Biochemist: The target is a prophage protein from Streptococcus suis.

Target sequence: MIWNVKGTDYKLRLSTRQACEVEEKLGVNLLKIFMPKPGEQFNLPPLKVMLLVVQGALQKFHHGIKLDDVYDLFDAYIDEGYGQTELMTDIIVPLFEVSGFIPRNKEKEEPTLTAVE

Starting minibinder sequence: NKEEELLKLIKELQETYNKAIKTNFETIEKIKEAVGEKGIEEVEEIHFDIGLEIVLTFLKLLKIILKELRKARQ

Co-folded model of the target and the binder:
């Protein structure tokens, strides 16, 4: 999938190897980054957690990208009016779907055409 | 005015989601008590799946609202 930052397209794919390396750095299962702890309300994962996932996803097509480079990319993303919430909703969730870590629950819904006419 | 409406919807969505997560945890604890030690692991696996679906539903709805918010701010 593509992450566009200030007109530049960055290719994202979280390979099995990169997923394992990110889990090792974080010390948690990747799916658990979405999950609230018992008794807690939903909060976004810490920003560094999200950016480590993004760094891992950049490695296949942008080899050698360091975490500091990802900080710069996120700063540029903020300059465009986005933020941590959009990083989660627009980038990380779709990344996990296309990488096979969460199921796509989209069957393509065909409109049963009651309104077209 | 449209922006204010969308920000209120985000707030309401967050509150609805937090109630769903809390209710889910509370219900699962009652189920664990009812099935006893032998069934607890299976119940916990199902609980994780249900919790994940709640979170993903929230994030997908939030994405839709955020897209509308961005349009309203242009």
């Amino acid at each position: 999938m593509i992450w566009n930052v200030k007109g530049t397209d960055y290719k994202l794919r979280l390979s099995t190897r990169q997923a394992c390396e990110v889990e090792e750095k974080l010390g948690v299962n990747l799916l658990k980054i979405f999950m609230p702890k018992p008794g807690e309300q939903f909060n976004l994962p810490p920003l560094k957690v999200m950016l480590l996932v993004v760094q891992g996803a950049l490695q296949k097509f942008h080899h050698g990208i360091k975490l500091d480079d990802v900080y710069d990319l996120f700063d540029a993303y903020i300059d465009e009016g986005y933020g941590q919430t959009e990083l989660m909703t627009d980038i990380i969730v779709p990344l996990f779907e296309v990488s096979g870590f969460i199921p796509r629950n989209k069957e393509k819904e065909e409109p049963t055409l009651t309104a077209v006419e | 005015n449209k922006e204010e409406e969308l920000l209120k919807l985000i707030k309401e969505l967050q509150e609805t989601y937090n109630k769903a997560i809390k209710t889910n945890f509370e219900t699962i604890e009652k189920i664990k008590e009812a099935v006893g030690e032998k069934g607890i692991e299976e119940v916990e696996e199902i609980h994780f799946d249900i919790g994940l679906e709640i979170v993903l539903t929230f994030l997908k709805l939030l994405k839709i609202i955020l897209k509308e918010l961005r349009k309203a701010r242009q």

Structural biologist: Every structure and outcome here comes from computational prediction, not from measurement.

Biochemist: What does K63L do to the starting binder?

Structural biologist: Lys63, on the binder's second helix, lies against the target's Thr89 and Asp90. Leucine there is predicted to be strongly deleterious, so the starting design stands. The mutant has no reliably modelled placement on the target, which leaves no new contacts to interpret. A purely hydrophobic side chain may be a poor neighbor for this polar, acidic patch.

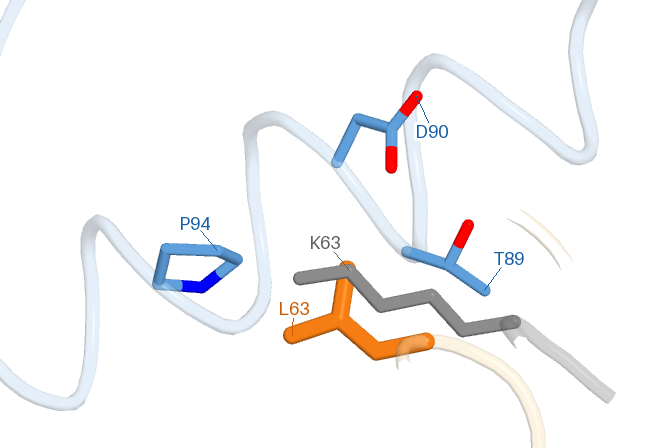
K63L is shown with the old side chain in gray, the new one in orange, and target residues Thr89, Asp90 and Pro94 in blue. The close-ups each come from a single predicted structure, whose polar contacts are dashed; only those that persist from model to model count as bonds in the text.

Biochemist: What about L56R, on the same helix?

Structural biologist: The binder's Leu56 touches the target's Ile102. The mutation is predicted to be neutral and is not kept. The binder shifts, and the arginine rests on target Thr89 and Val93, hydrogen bonding to the Thr89 backbone. Contacts elsewhere are both made and broken, so the gains and losses may cancel.

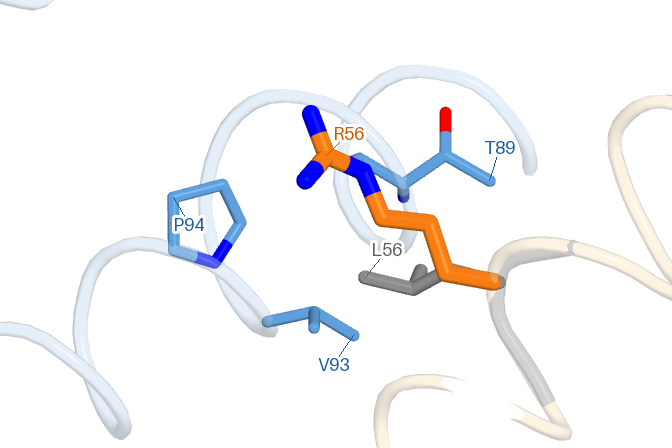
L56R is shown near target Thr89, Val93 and Pro94, with the old binder laid onto the new pose.

Biochemist: How does G51T fare?

Structural biologist: Gly51, also on the binder's second helix, only grazes the target's Met35. Threonine is predicted to stabilize the complex, and this becomes the best design so far. Thr51 fits against target Met35 and Pro36, while binder Val55 gains contact with Pro36 and binder Leu56 with target Phe34. A small side chain probably fills space that glycine leaves empty beside this target loop.

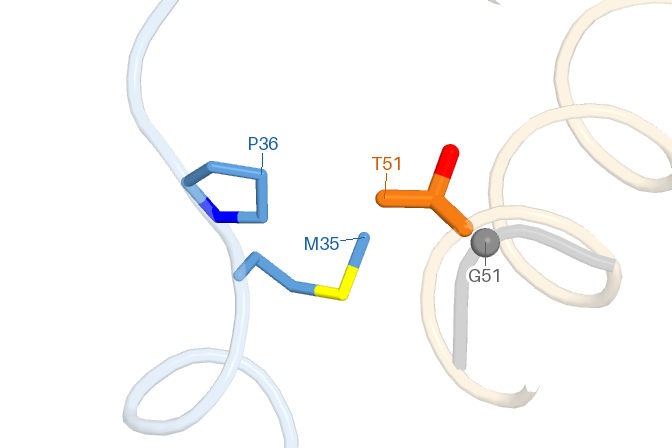
G51T is shown with target Met35 and Pro36.

Biochemist: With Thr51 in place, what does L59W do?

Structural biologist: The binder's Leu59 sits in a hydrophobic patch formed by the target's Phe34, Phe42, Met88 and Val93. Tryptophan is disfavored by the calculation, so leucine stays. The indole adds contacts with target Leu44 and Thr89 but leaves Phe34, and the binder moves. I infer that the double ring is too bulky to fit without displacing the helix.

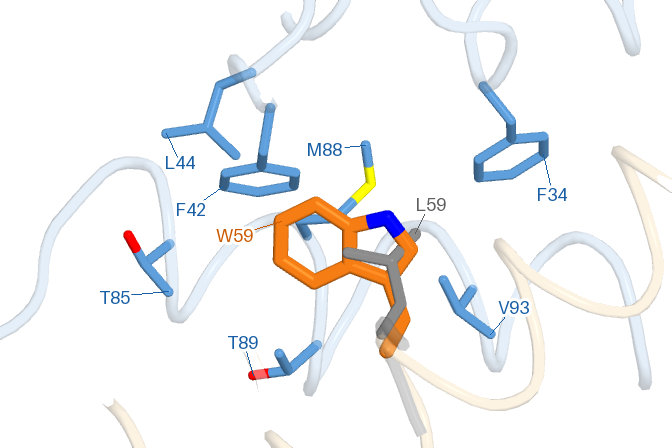
L59W is shown among target Phe34, Phe42, Leu44, Met88, Thr89 and Val93.

Biochemist: And tryptophan at position 51, T51W?

Structural biologist: The binder's Thr51 rests on target Met35 and Pro36. This mutation is predicted to destabilize the complex greatly and is dropped. Tryptophan touches the same residues, but the binder shifts: its Ile21 loses target Pro36, and its Leu52 and Leu56 lose target Phe34. The space seems to suit a small side chain, with a large one prying the neighbors away.

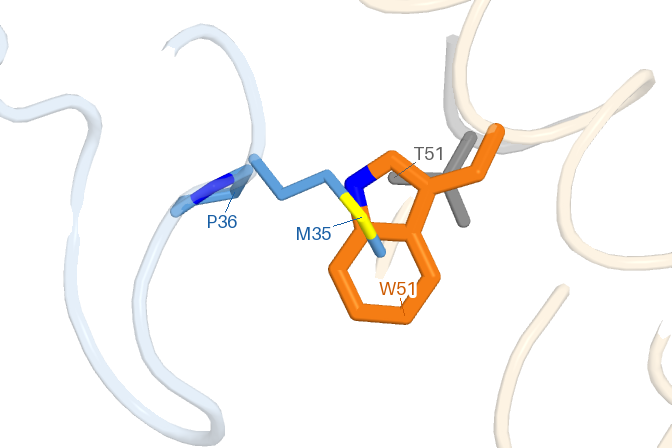
T51W is shown with target Met35 and Pro36.

Biochemist: What happens when K60S removes a charge?

Structural biologist: The binder's Lys60 forms a salt bridge with the target's Glu97. Serine is predicted to be neutral and is not carried forward. It makes no lasting contact with the target. Some hydrophobic contacts nearby disappear, while binder Leu66 picks up target Glu86. The lysine's salt bridge apparently contributes little, as is common when water competes for the charges.

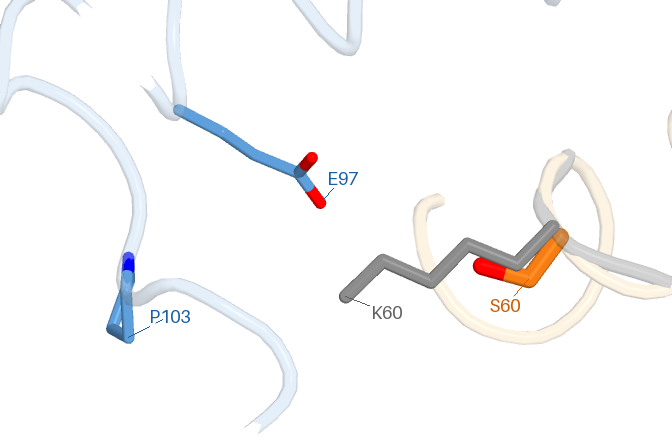
K60S is shown with target Glu97 and Pro103.

Biochemist: How does K60R compare?

Structural biologist: It replaces the same lysine, paired with target Glu97. Arginine is predicted to be beneficial and joins Thr51 in the best design so far. It preserves the salt bridge and adds a hydrogen bond to the backbone of the target's Pro103. Its broad guanidinium group can engage both partners at once, which may account for the gain.

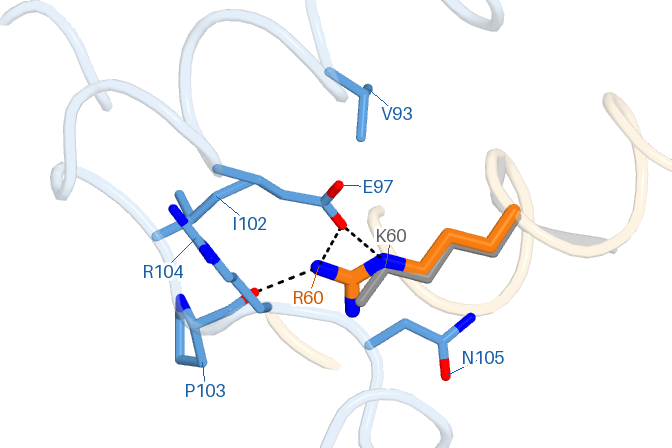
K60R is shown with target Glu97, Ile102, Pro103 and Asn105.

Biochemist: What does the round with L59Y show?

Structural biologist: The binder's Leu59 is still among target Phe34, Phe42, Met88 and Val93. Tyrosine is favored by the calculation and is carried forward with Thr51 and Arg60. It trades Phe34 for the target's Leu44 and keeps the rest. Tryptophan also reaches Leu44, so that contact alone cannot be the explanation. More likely, a single ring fills the patch without moving the binder.

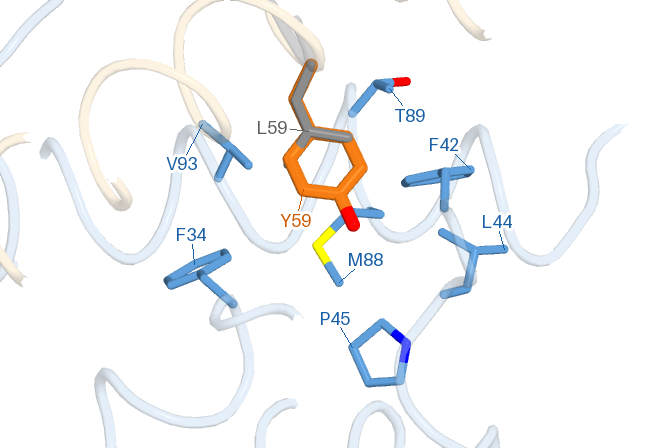
L59Y is shown among target Phe34, Phe42, Leu44, Met88 and Val93.

Biochemist: V55L adds one carbon. What is its effect?

Structural biologist: The binder's Val55 nestles against target Phe34 and Pro36. Leucine is predicted to be deleterious, so valine remains. Leu55 retains Phe34 but loses Pro36, and binder Leu52 switches from target Phe34 to Met35. The shorter, beta-branched valine probably matches the contour of this surface more closely.

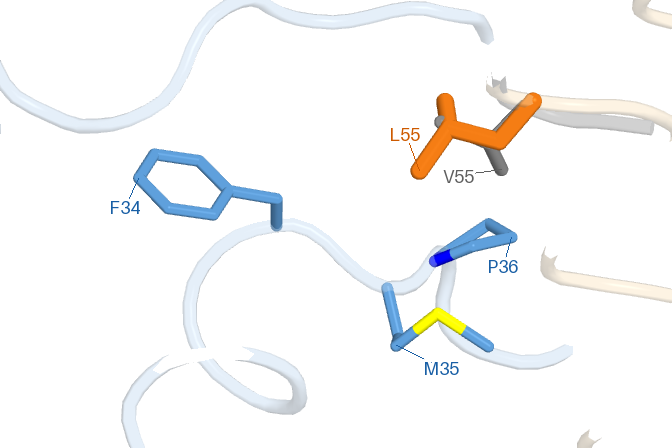
V55L is shown with target Phe34, Met35 and Pro36.

Biochemist: What if R60K restores the lysine, now that Tyr59 is present?

Structural biologist: Here the binder's Arg60 pairs with target Glu97, hydrogen bonds to the Pro103 backbone and touches Asn105. The reversal is predicted to be neutral, and the best design so far keeps arginine. Lysine holds only the salt bridge, while binder Leu56 gains target Phe34. That might compensate, but the contacts do not clearly explain why arginine's earlier advantage fades. It may depend on the surrounding sequence.

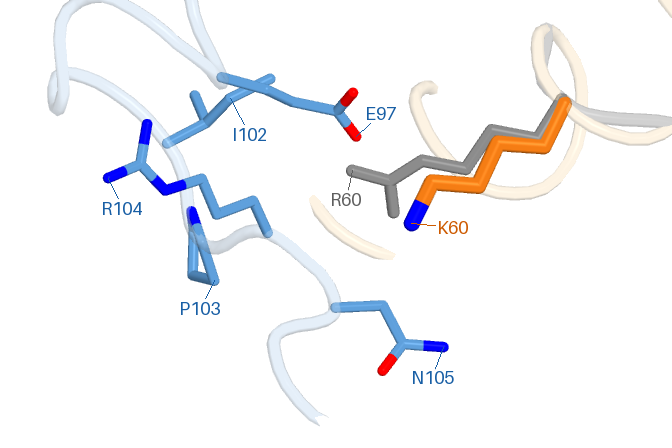
R60K is shown with target Glu97, Pro103 and Asn105.

Biochemist: What about F25E, on the binder's first helix?

Structural biologist: Phe25 lies along the target's loop at Pro36, Lys37 and Pro38. The calculation neither favors nor disfavors glutamate, so phenylalanine stays. Glu25 has no persistent partner on the target. Elsewhere, binder Leu52 gains target Met35 and binder Tyr59 gains target Phe34, while binder Val55 loses target Pro36. Either the ring contributes little or these adjustments offset its loss.

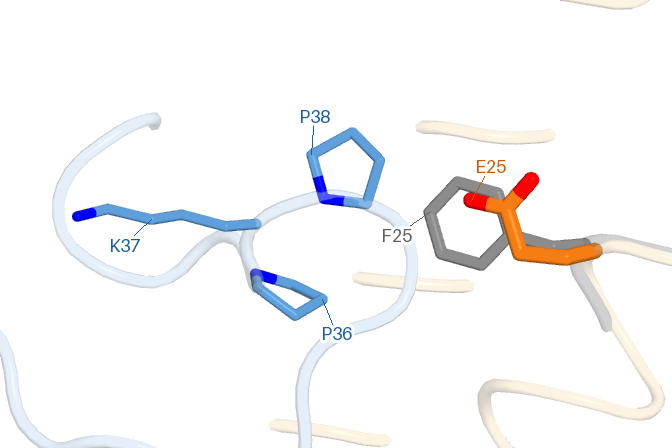
F25E is shown with target Pro36, Lys37 and Pro38.

Biochemist: How does the charge reversal D49K come out?

Structural biologist: The binder's Asp49 has no consistent contact with the target. Lysine is predicted to be neutral and is not adopted. It finds no stable partner either, which suggests that this position lies outside the working interface.

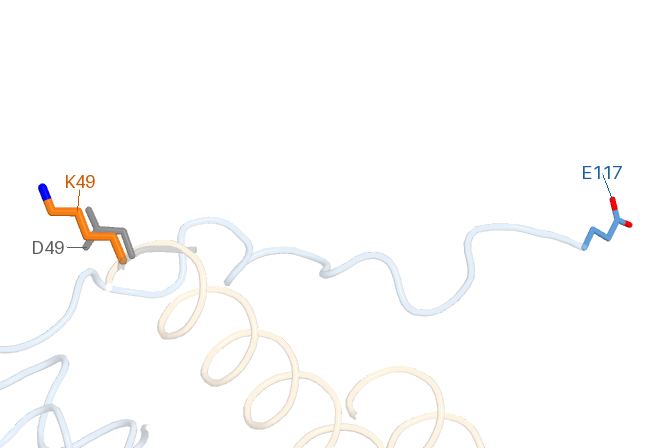
D49K is shown with target Glu117.

Biochemist: And the opposite reversal, K63E?

Structural biologist: In the best design so far, binder Lys63 leans on target Thr89 and sits near the positive charge of target Lys108. Glutamate is predicted to leave the stability of the complex about the same, so lysine stays. Glu63 still touches Thr89 but lies near the target's negative Asp90, and binder Tyr59 gains target Phe34. One electrostatic repulsion may simply replace another.

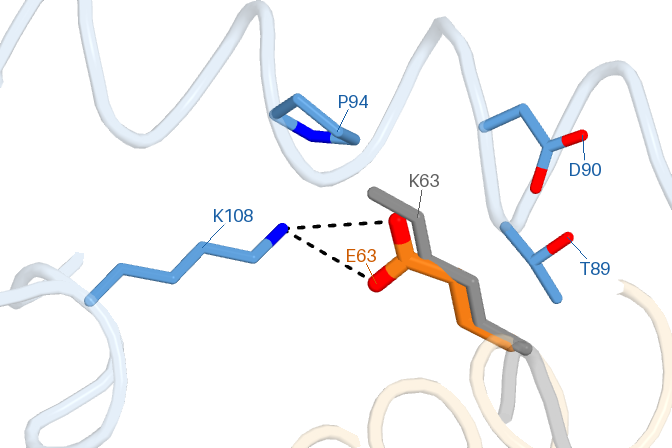
K63E is shown with target Thr89, Asp90 and Lys108.

Biochemist: What does K63R do there?

Structural biologist: The starting point is again lysine against target Thr89 and near Lys108. Arginine is predicted to be neutral and is not kept. It touches target Thr89 and Asp90 and forms a salt bridge with the latter, to no evident benefit. With both charges tolerated and leucine strongly disfavored, polarity may matter more than sign, although the leucine result comes from the starting sequence.

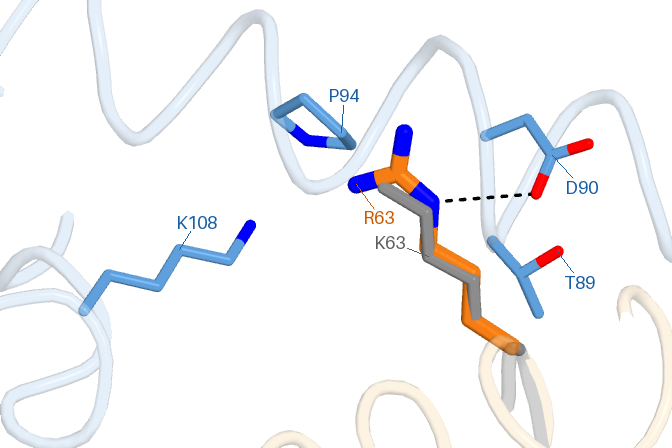
K63R is shown with target Thr89, Asp90 and Lys108.

Biochemist: How about D49H?

Structural biologist: The binder's Asp49 still has no regular partner on the target. The calculation is indifferent to histidine, and aspartate remains. His49 makes no lasting contact, which agrees with the lysine result and suggests that the target is insensitive to this side chain.

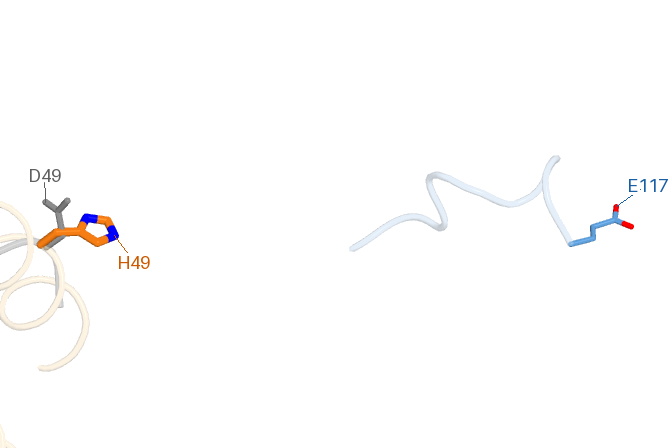
D49H is shown with target Glu117.

Biochemist: What comes of exchanging aromatic rings with F58W?

Structural biologist: The binder's Phe58 sits against the target's Phe42. Tryptophan is predicted to destabilize the complex and is set aside. It still meets Phe42, while binder Val55 loses target Pro36 and binder Leu56 gains target Phe34. The larger ring may fit less comfortably, but these small contact changes do not settle the cause.

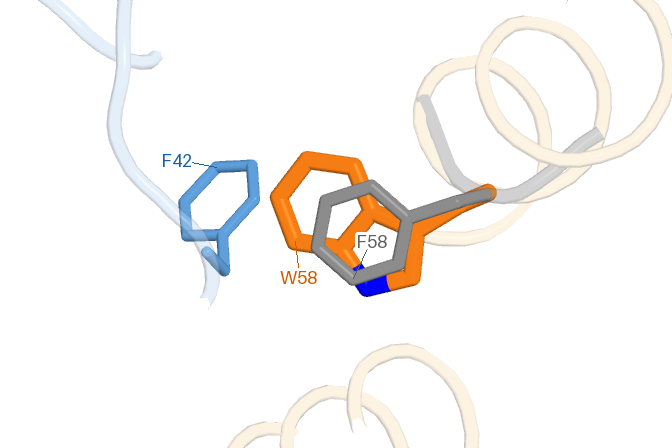
F58W is shown with target Phe42.

Biochemist: And Y17L?

Structural biologist: Tyr17 reaches the same target Phe42 from the binder's first helix. Leucine is predicted to be neutral, so tyrosine is retained. Leu17 keeps the contact, and binder Ile21 and Val55 now touch Phe42 too. Meanwhile binder Phe25 loses target Pro38, and Val55 loses target Pro36. A hydrophobic side chain seems sufficient here, even without a ring.

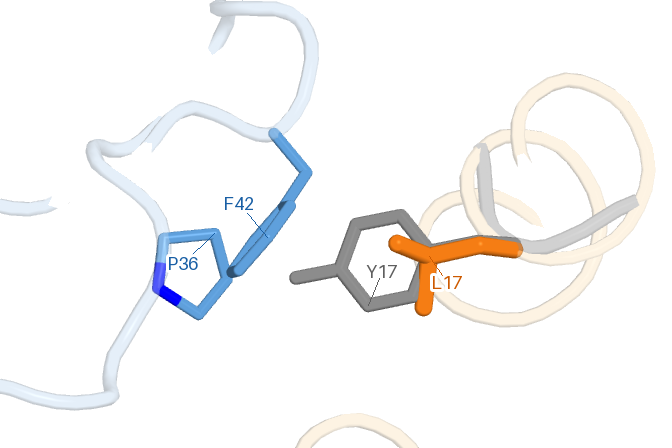
Y17L is shown with target Pro36 and Phe42.

Biochemist: Which design ranks highest overall?

Structural biologist: The one carrying G51T, L59Y and K60R. The calculation favors it strongly over the start, and its interface is modelled with confidence.

Final sequence: NKEEELLKLIKELQETYNKAIKTNFETIEKIKEAVGEKGIEEVEEIHFDITLEIVLTFYRLLKIILKELRKARQ

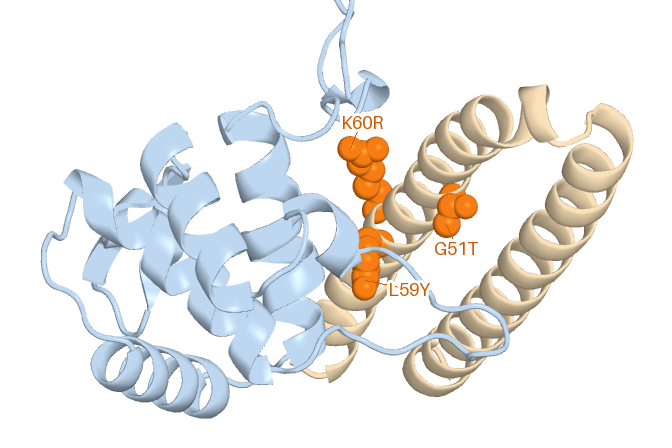
The whole final complex is shown with the target in pale blue, the binder in pale orange, and the side chains that differ from the start as orange spheres.

Biochemist: So what does this target want from a binder?

Structural biologist: The predictions favor side chains of closely matched size along the binder's second helix. Against the target's Phe34, Met35 and Pro36, that means small, beta-branched residues: threonine at 51 and valine at 55. In the hydrophobic patch of target Phe42, Leu44, Met88 and Val93, it means tyrosine at 59. Target Phe42 is also covered by phenylalanine at binder position 58 and by either tyrosine or leucine at 17.

The polar positions are more forgiving in the models. Arginine at binder position 60 reaches target Glu97 and the Pro103 backbone, though its edge over lysine appears only before Tyr59 is introduced. Binder position 63, beside target Thr89 and Asp90, accepts lysine, arginine or glutamate, and positions 25, 49 and 56 tolerate the substitutions tried.

The predictions argue against tryptophan at binder positions 58, 59 and especially 51, and against leucine at 55 and especially 63. They reward filling the available space without crowding it, while an added salt bridge does not by itself improve predicted binding.